Side-chain substitutions in a nanobody designed against an insect Mcm7-like protein

The target was DNA replication licensing factor Mcm7-like isoform X1 from Neoptera, possibly a single domain of it. Mcm7 proteins are subunits of the helicase that unwinds DNA during replication.

Target sequence: MSKASLATSQPTVRGQTVFDRIFNTIQQFAGTNKVVKLAEVREQCASKGFGPDLIEECIESYEELNVWQVNQARTTLTFV

Starting binder, a 112-residue nanobody: EVQLVESGGGLVQAGGSLRLSCVASGIITDDNNMAWYRQPPGNERDWVATILRGFTSYADSVKGRFTVSRDNAKNTLYLQMNSLEPEDTATYYCWDRKNSIWGQGTLVTVSS

A model of the two together, with the target as the first chain:
Amino acid sequence: MSKASLATSQPTVRGQTVFDRIFNTIQQFAGTNKVVKLAEVREQCASKGFGPDLIEECIESYEELNVWQVNQARTTLTFV
Amino acid sequence: EVQLVESGGGLVQAGGSLRLSCVASGIITDDNNMAWYRQPPGNERDWVATILRGFTSYADSVKGRFTVSRDNAKNTLYLQMNSLEPEDTATYYCWDRKNSIWGQGTLVTVSS
């Protein structure tokens, strides 16, 4: 992961504001659905201008927090 | 069967504060993914805030002004709303994602 990508996101706290913005995008896209396709999640986030590395870091970070689960093939995201 | 009942809504002037409560009839824990939504008059229901364990997240429009919290001993979810703006006028709903259950809503009207 490039350290420069975290520095270019313009957050007040490194990573936190960008991850919150990516989460907001995913939450808005998913609505009340329990399961969403990661391909669609990535498209929605990319359309908002987020880089692919930051999108994946956000998905992984909230996976570690058990906010959602991602299948082994990394094709679907399921909210807990 | 879990039911959610919101309260604390009302009329408030811009710049004011309100604290909403959502009381669950069944047991909710830190493992319940809970959220606040709001529906402005004539508009769709919009996500406001999420809480799951220690994780919280907020819509951009409320970040820094609203705080979600829970008191598991009281089976209650809270939304502290500060620096209210007329655009915050809406019916506010709590939602238990785990059980797919909505409350009935509580109306918040912010006057200028």

The site on the target combined a helical face bearing Asp20, Phe23, Asn24 and Gln27, a hydrophobic group of Tyr62, Leu65 and Val67, a loop from Gly31 to Lys34, and the terminal Phe79 and Val80. All structures and binding outcomes here were predicted by computation, and none was measured. Numbering is sequential along each chain and follows no antibody scheme.

In the starting model, the binder's second complementarity-determining region (CDR2) covered the target's hydrophobic residues with Leu52, Phe55 and Ser57. Framework residues Tyr37, Trp47 and Asp60 met the helical face, while Trp95 and Arg97 of CDR3 reached the loop. This design was the initial running best, and each mutant was made from, and compared with, the running best of the time.

Phe55→Leu was predicted to bind more weakly. In CDR2, the phenylalanine ring had rested against target Phe23, Tyr62 and Val67, whereas the mutant could not be placed with confidence. Leucine is hydrophobic but lacks a flat aromatic face, which suggested that shape mattered here.

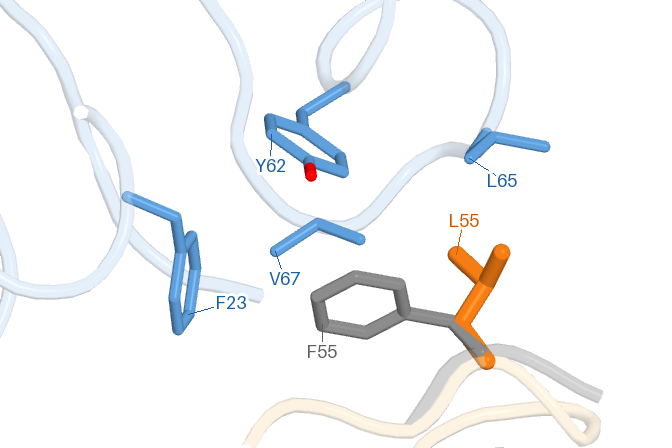
Phe55→Leu is laid onto the earlier pose, with the old side chain gray, the new one orange, and target Phe23, Tyr62, Leu65 and Val67 blue. Here and below, any dashes link polar atoms that lie close in one sampled model; the discussion ignores those that don't recur across predictions.

Lys98→Tyr, in CDR3, ranked worse. The lysine had made no consistent contact with the target, and the mutant had no reliable pose, so the contacts did not explain the result.

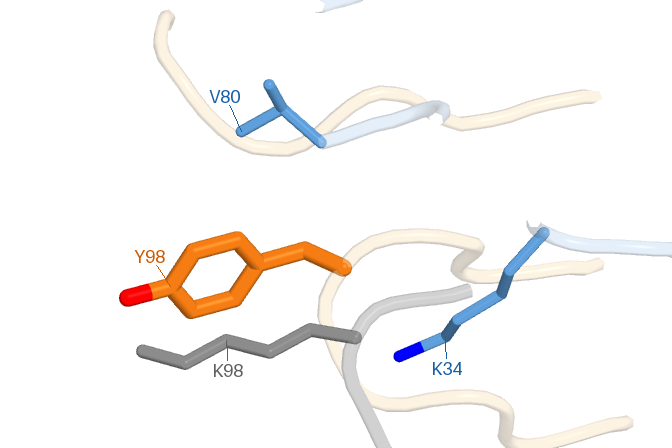
Lys98→Tyr is shown with target Lys34 and Val80.

Phe55→Tyr was disfavored by the calculation. It kept the ring that had met target Phe23, Tyr62 and Val67, yet the binder's placement became uncertain. The added hydroxyl may have been hard to accommodate in these largely nonpolar surroundings.

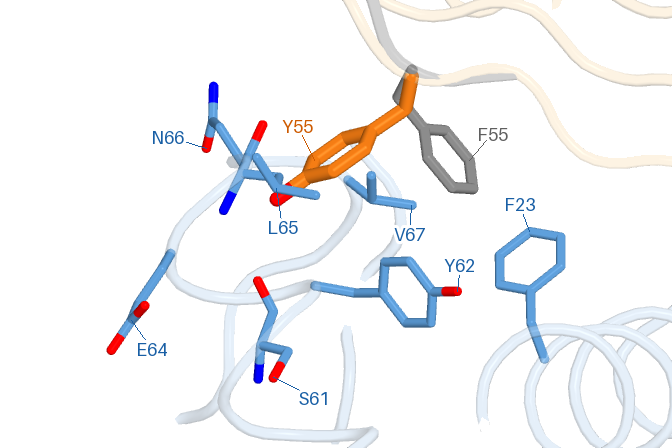
Phe55→Tyr is laid onto the earlier pose among target residues including Phe23, Tyr62, Leu65 and Val67.

With Lys98→Trp, predicted binding was weaker. Again there was no persistent lysine contact to lose, and no trustworthy pose emerged. Both aromatic replacements removed a flexible, charged side chain, but why that mattered remained unclear.

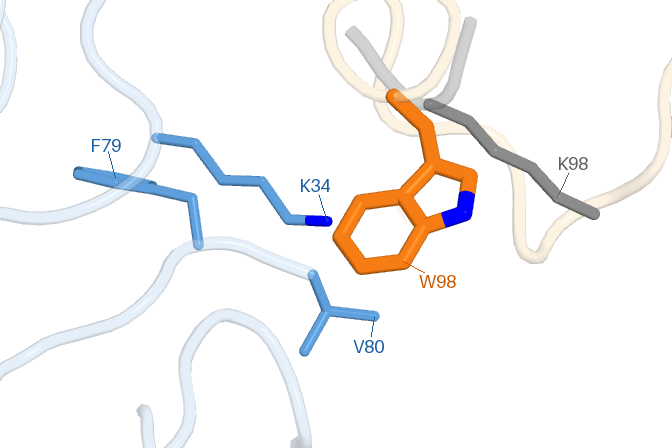
Lys98→Trp is shown with target Lys34, Phe79 and Val80.

Phe55→Asp ranked worse than the running best. The model settled on no dependable arrangement. Aspartate is short and costly to strip of water, so it probably could not replace a ring lying against target Phe23, Tyr62 and Val67.

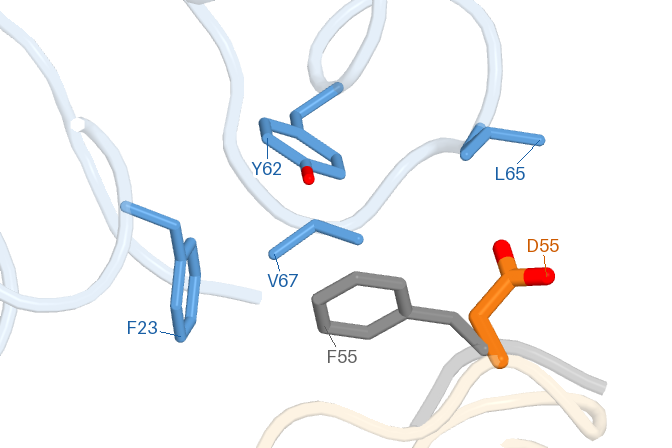
Phe55→Asp is overlaid on the earlier pose beside target Phe23, Tyr62, Leu65 and Val67.

Phe55→Lys was predicted to bind more weakly. Its pose was also uncertain. Lysine offers a hydrocarbon stem, but its charged tip and lack of a ring probably made it a poor partner for the same hydrophobic patch.

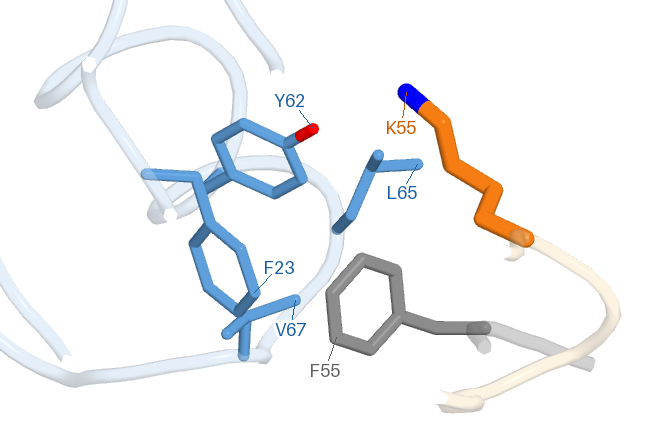
Phe55→Lys is shown with target Phe23, Tyr62, Leu65 and Val67.

Ser57→Arg, in CDR2, was disfavored by the calculation. The small serine had sat against target Phe23, and the arginine mutant gave no convincing pose. A long, positively charged side chain may have been difficult to bury there.

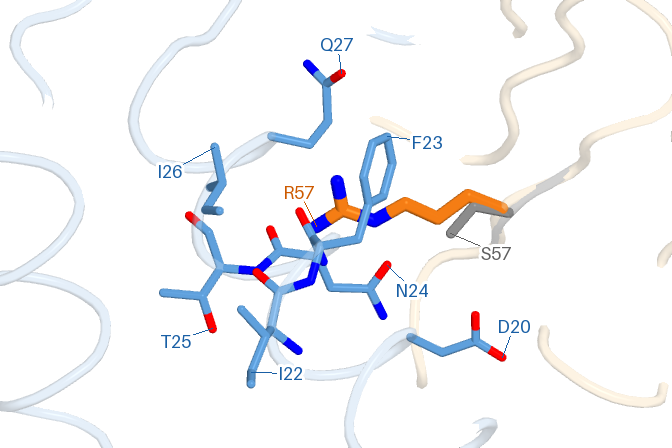
Ser57→Arg is laid onto the earlier pose near target residues including Asp20, Phe23, Asn24 and Gln27.

Ser57→Ala ranked better and became the running best. Alanine kept the contact with target Phe23, and elsewhere binder Lys63 gained a salt bridge to target Asp20. A methyl group plausibly suited the aromatic neighbor better than a hydroxyl did, though the new salt bridge may also have contributed.

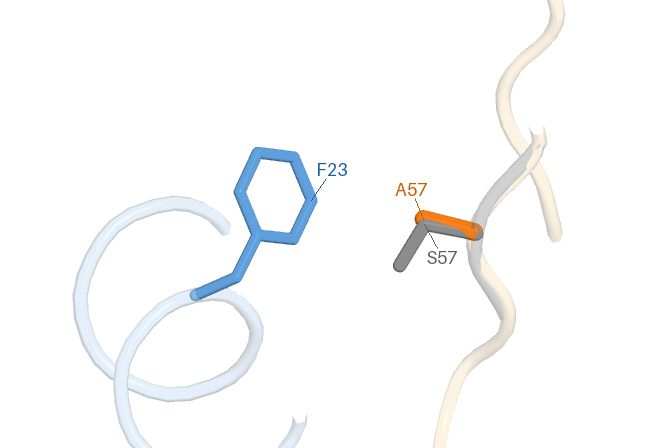
Ser57→Ala is shown beside target Phe23, with the old binder laid onto the new pose.

Gly54→Leu made predicted binding much stronger and was carried forward alongside Ala57. Neither residue held a steady contact with the target in this comparison, so direct contacts did not account for the gain. Replacing a flexible glycine may have restricted CDR2 to a useful shape.

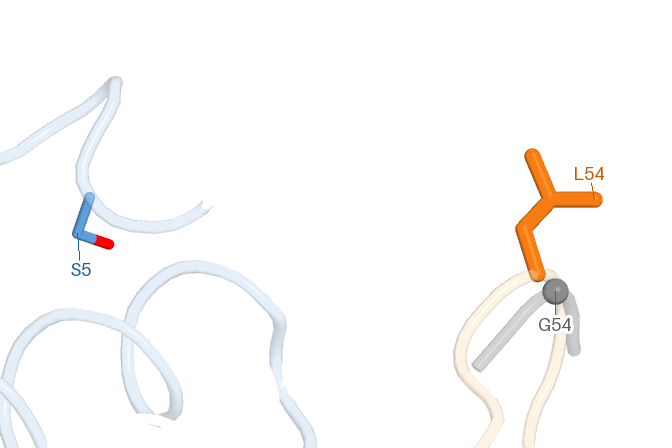
Gly54→Leu is shown with target Ser5.

Phe55→Val ranked far worse than the new running best. The ring's packing against target Phe23, Tyr62 and Val67 gave way to an unreliable pose. Valine, short and branched near the backbone, probably could not cover the same surface.

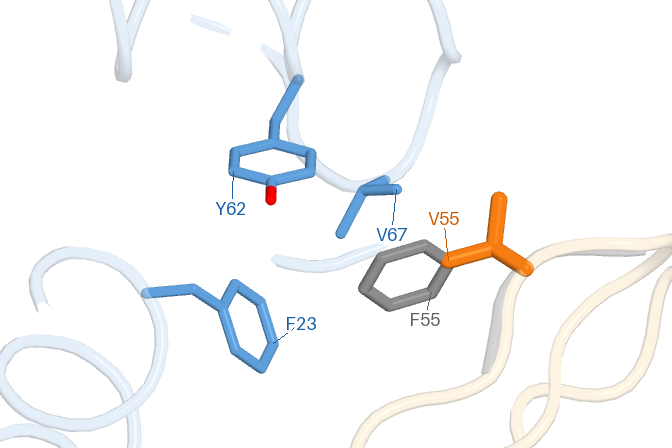
Phe55→Val is laid onto the earlier pose beside target Phe23, Tyr62 and Val67.

Phe55→Lys, now on the Gly54→Leu + Ser57→Ala background, was strongly disfavored by the calculation. Once more the binder could not be confidently positioned. The neighboring substitutions had apparently not made a charged chain an adequate stand-in for the ring.

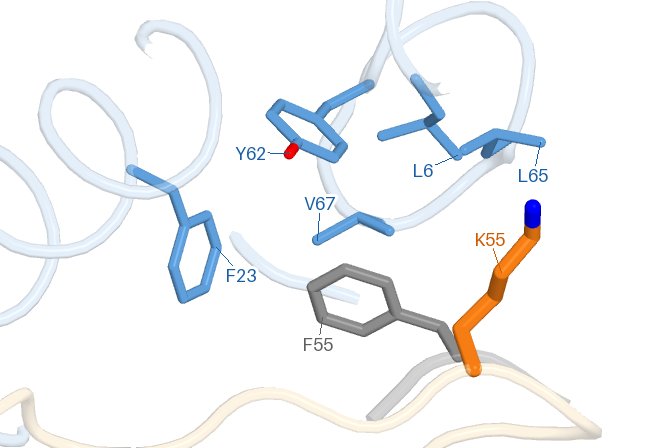
Phe55→Lys is overlaid on the earlier pose with target Leu6, Phe23, Tyr62, Leu65 and Val67.

Ala57→Trp was predicted to bind more tightly and became the running best. Alanine had touched only target Phe23, whereas tryptophan also lay against Asp20, Tyr62 and Val67 and hydrogen-bonded to Tyr62. The pose shifted, and binder Phe55 left target Phe23 and Tyr62 for Gln10 and Leu65 while keeping Val67. Tryptophan thus took over much of the hydrophobic patch, probably helped by its broad ring and its NH donor. Size alone was therefore unlikely to explain the earlier result with arginine.

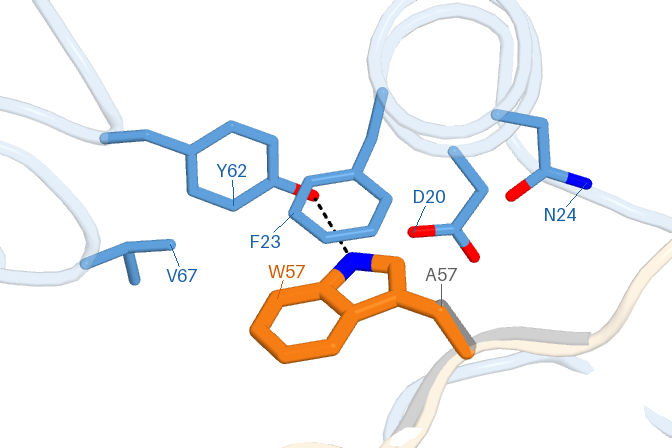
Ala57→Trp is shown with target Asp20, Phe23, Asn24, Tyr62 and Val67, with the old binder laid onto the new pose.

Tyr58→Pro left predicted binding about the same and was not kept. This CDR2 position hydrogen-bonded to target Asn24 through its backbone, and proline preserved that bond, although binder Phe55 lost touch with target Gln10. A backbone contact would explain why so different a side chain was tolerated.

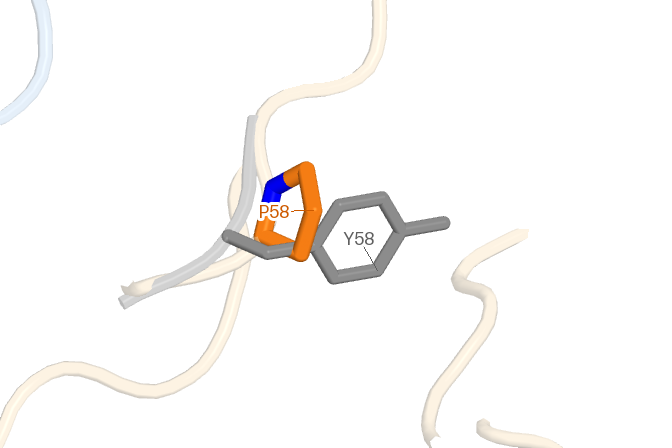
Tyr58→Pro is shown with no target residue close enough to be drawn.

With Leu52→Tyr, the modelled interface deteriorated sharply. Leucine had fitted against target Val67 and Val80. Tyrosine kept Val67 but traded Val80 for Asn66, touching it and hydrogen-bonding to its backbone. The pose shifted, and although binder Arg97 picked up target Val80, the hydrogen bonds from binder Arg53 to the target's Asn66 backbone and from binder Trp57 to target Tyr62 disappeared, as did the contact of binder Phe55 with target Gln10. The larger residue seemed to gain its own bond at its neighbors' expense.

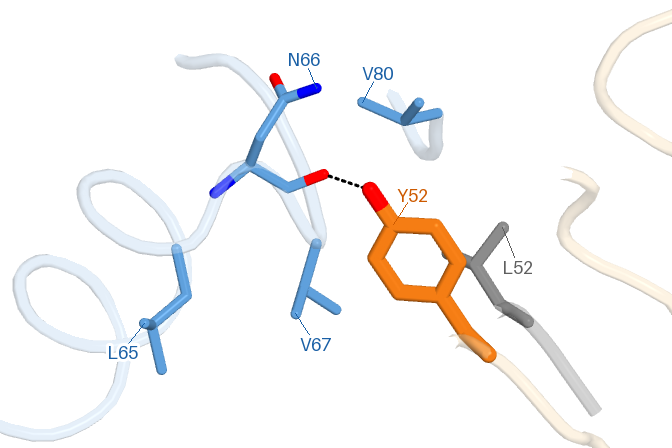
Leu52→Tyr is shown with target Leu65, Asn66, Val67 and Val80.

Phe55→Trp was predicted to bind far more weakly. Phenylalanine had contacted target Gln10, Leu65 and Val67, but tryptophan retained only Leu65. A hydrogen bond gained between binder Arg97 and target Gln27 did not compensate. The bigger ring probably could not settle into the same space.

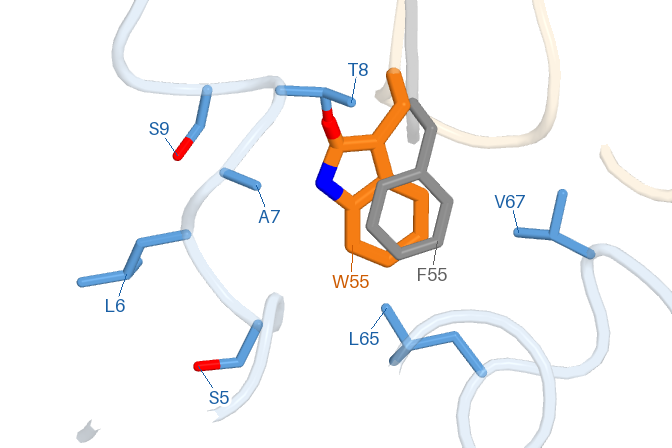
Phe55→Trp is shown with target Ser5 through Ser9, Leu65 and Val67.

Trp57→Phe ranked far worse. Phenylalanine still met target Phe23, Tyr62 and Val67, but it lost the Asp20 contact and the hydrogen bond to Tyr62, and binder Phe55 parted from target Gln10. Tryptophan's extra reach and its NH may both have mattered, and this mutant could not separate them.

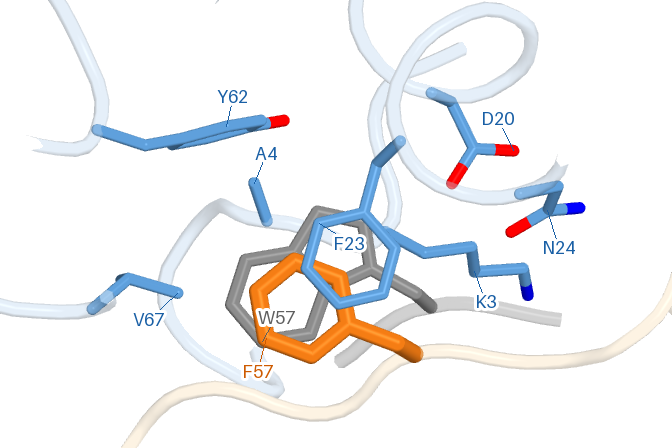
Trp57→Phe is shown among target residues including Asp20, Phe23, Tyr62 and Val67.

Arg97→Trp, in CDR3, made predicted binding much weaker. Arginine had hydrogen-bonded to the backbone of target Asn33 and leaned on Phe79, while tryptophan instead lay along Thr32, Asn33 and Lys34. Binder Trp95 lost its contact with target Thr32, and binder Trp57 its hydrogen bond to target Tyr62. The target's loop appeared better served by a flexible hydrogen-bond donor than by a rigid ring.

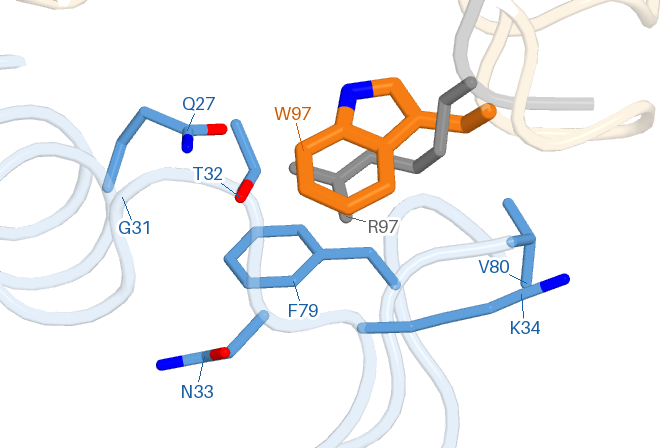
Arg97→Trp is shown among target residues including Thr32, Asn33, Lys34 and Phe79.

The best design overall was Gly54→Leu + Ser57→Trp, with position 57 reached by way of alanine. It ranked far better than the start, and its interface was predicted with confidence.

Final sequence: EVQLVESGGGLVQAGGSLRLSCVASGIITDDNNMAWYRQPPGNERDWVATILRLFTWYADSVKGRFTVSRDNAKNTLYLQMNSLEPEDTATYYCWDRKNSIWGQGTLVTVSS

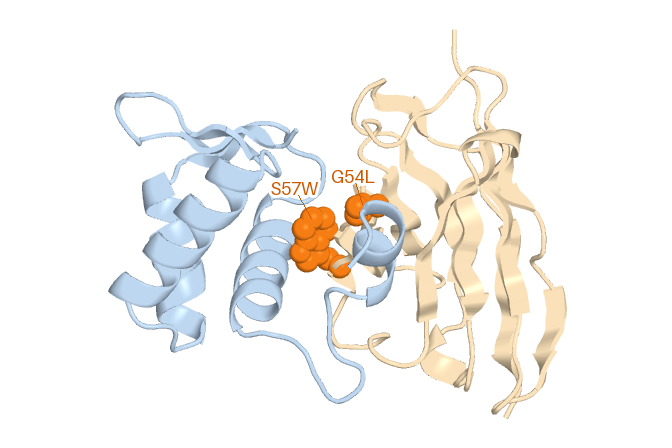
The whole final complex is shown with the target pale blue, the binder pale orange, and the side chains that differ from the start as orange spheres.

For this target, the predictions favored a binder whose CDR2 closely fitted the hydrophobic surface. That meant tryptophan at 57, covering target Phe23, Tyr62 and Val67 and hydrogen-bonding to Tyr62; phenylalanine at 55, against target Gln10, Leu65 and Val67; and leucine at 52, against target Val67 and Val80. Leucine at 54 gave the largest predicted gain and touched target Ala7 in the final model, although that contact was not steady when the gain first appeared.

Around this core, the favored design hydrogen-bonded to the target's backbone through binder Asn33, Tyr37, Arg53 and Arg97. Binder Trp47, Asp60 and the backbone at 58 engaged the helical face, binder Lys63 now bonded to target Gln16, and binder Trp95 and Trp102 met target Thr32. Of these binder positions only 58 and 97 were varied, with 58 tolerating proline and 97 favoring arginine over tryptophan.

The predictions disfavored every replacement tried for binder Phe55, whether aliphatic, charged or a larger aromatic. They also argued against tyrosine at 52, arginine at 57, trimming Trp57 to phenylalanine, and tyrosine or tryptophan at 98. Added bulk was favored only at particular positions, and hydrophobic character alone was a poor guide to which side chain would fit.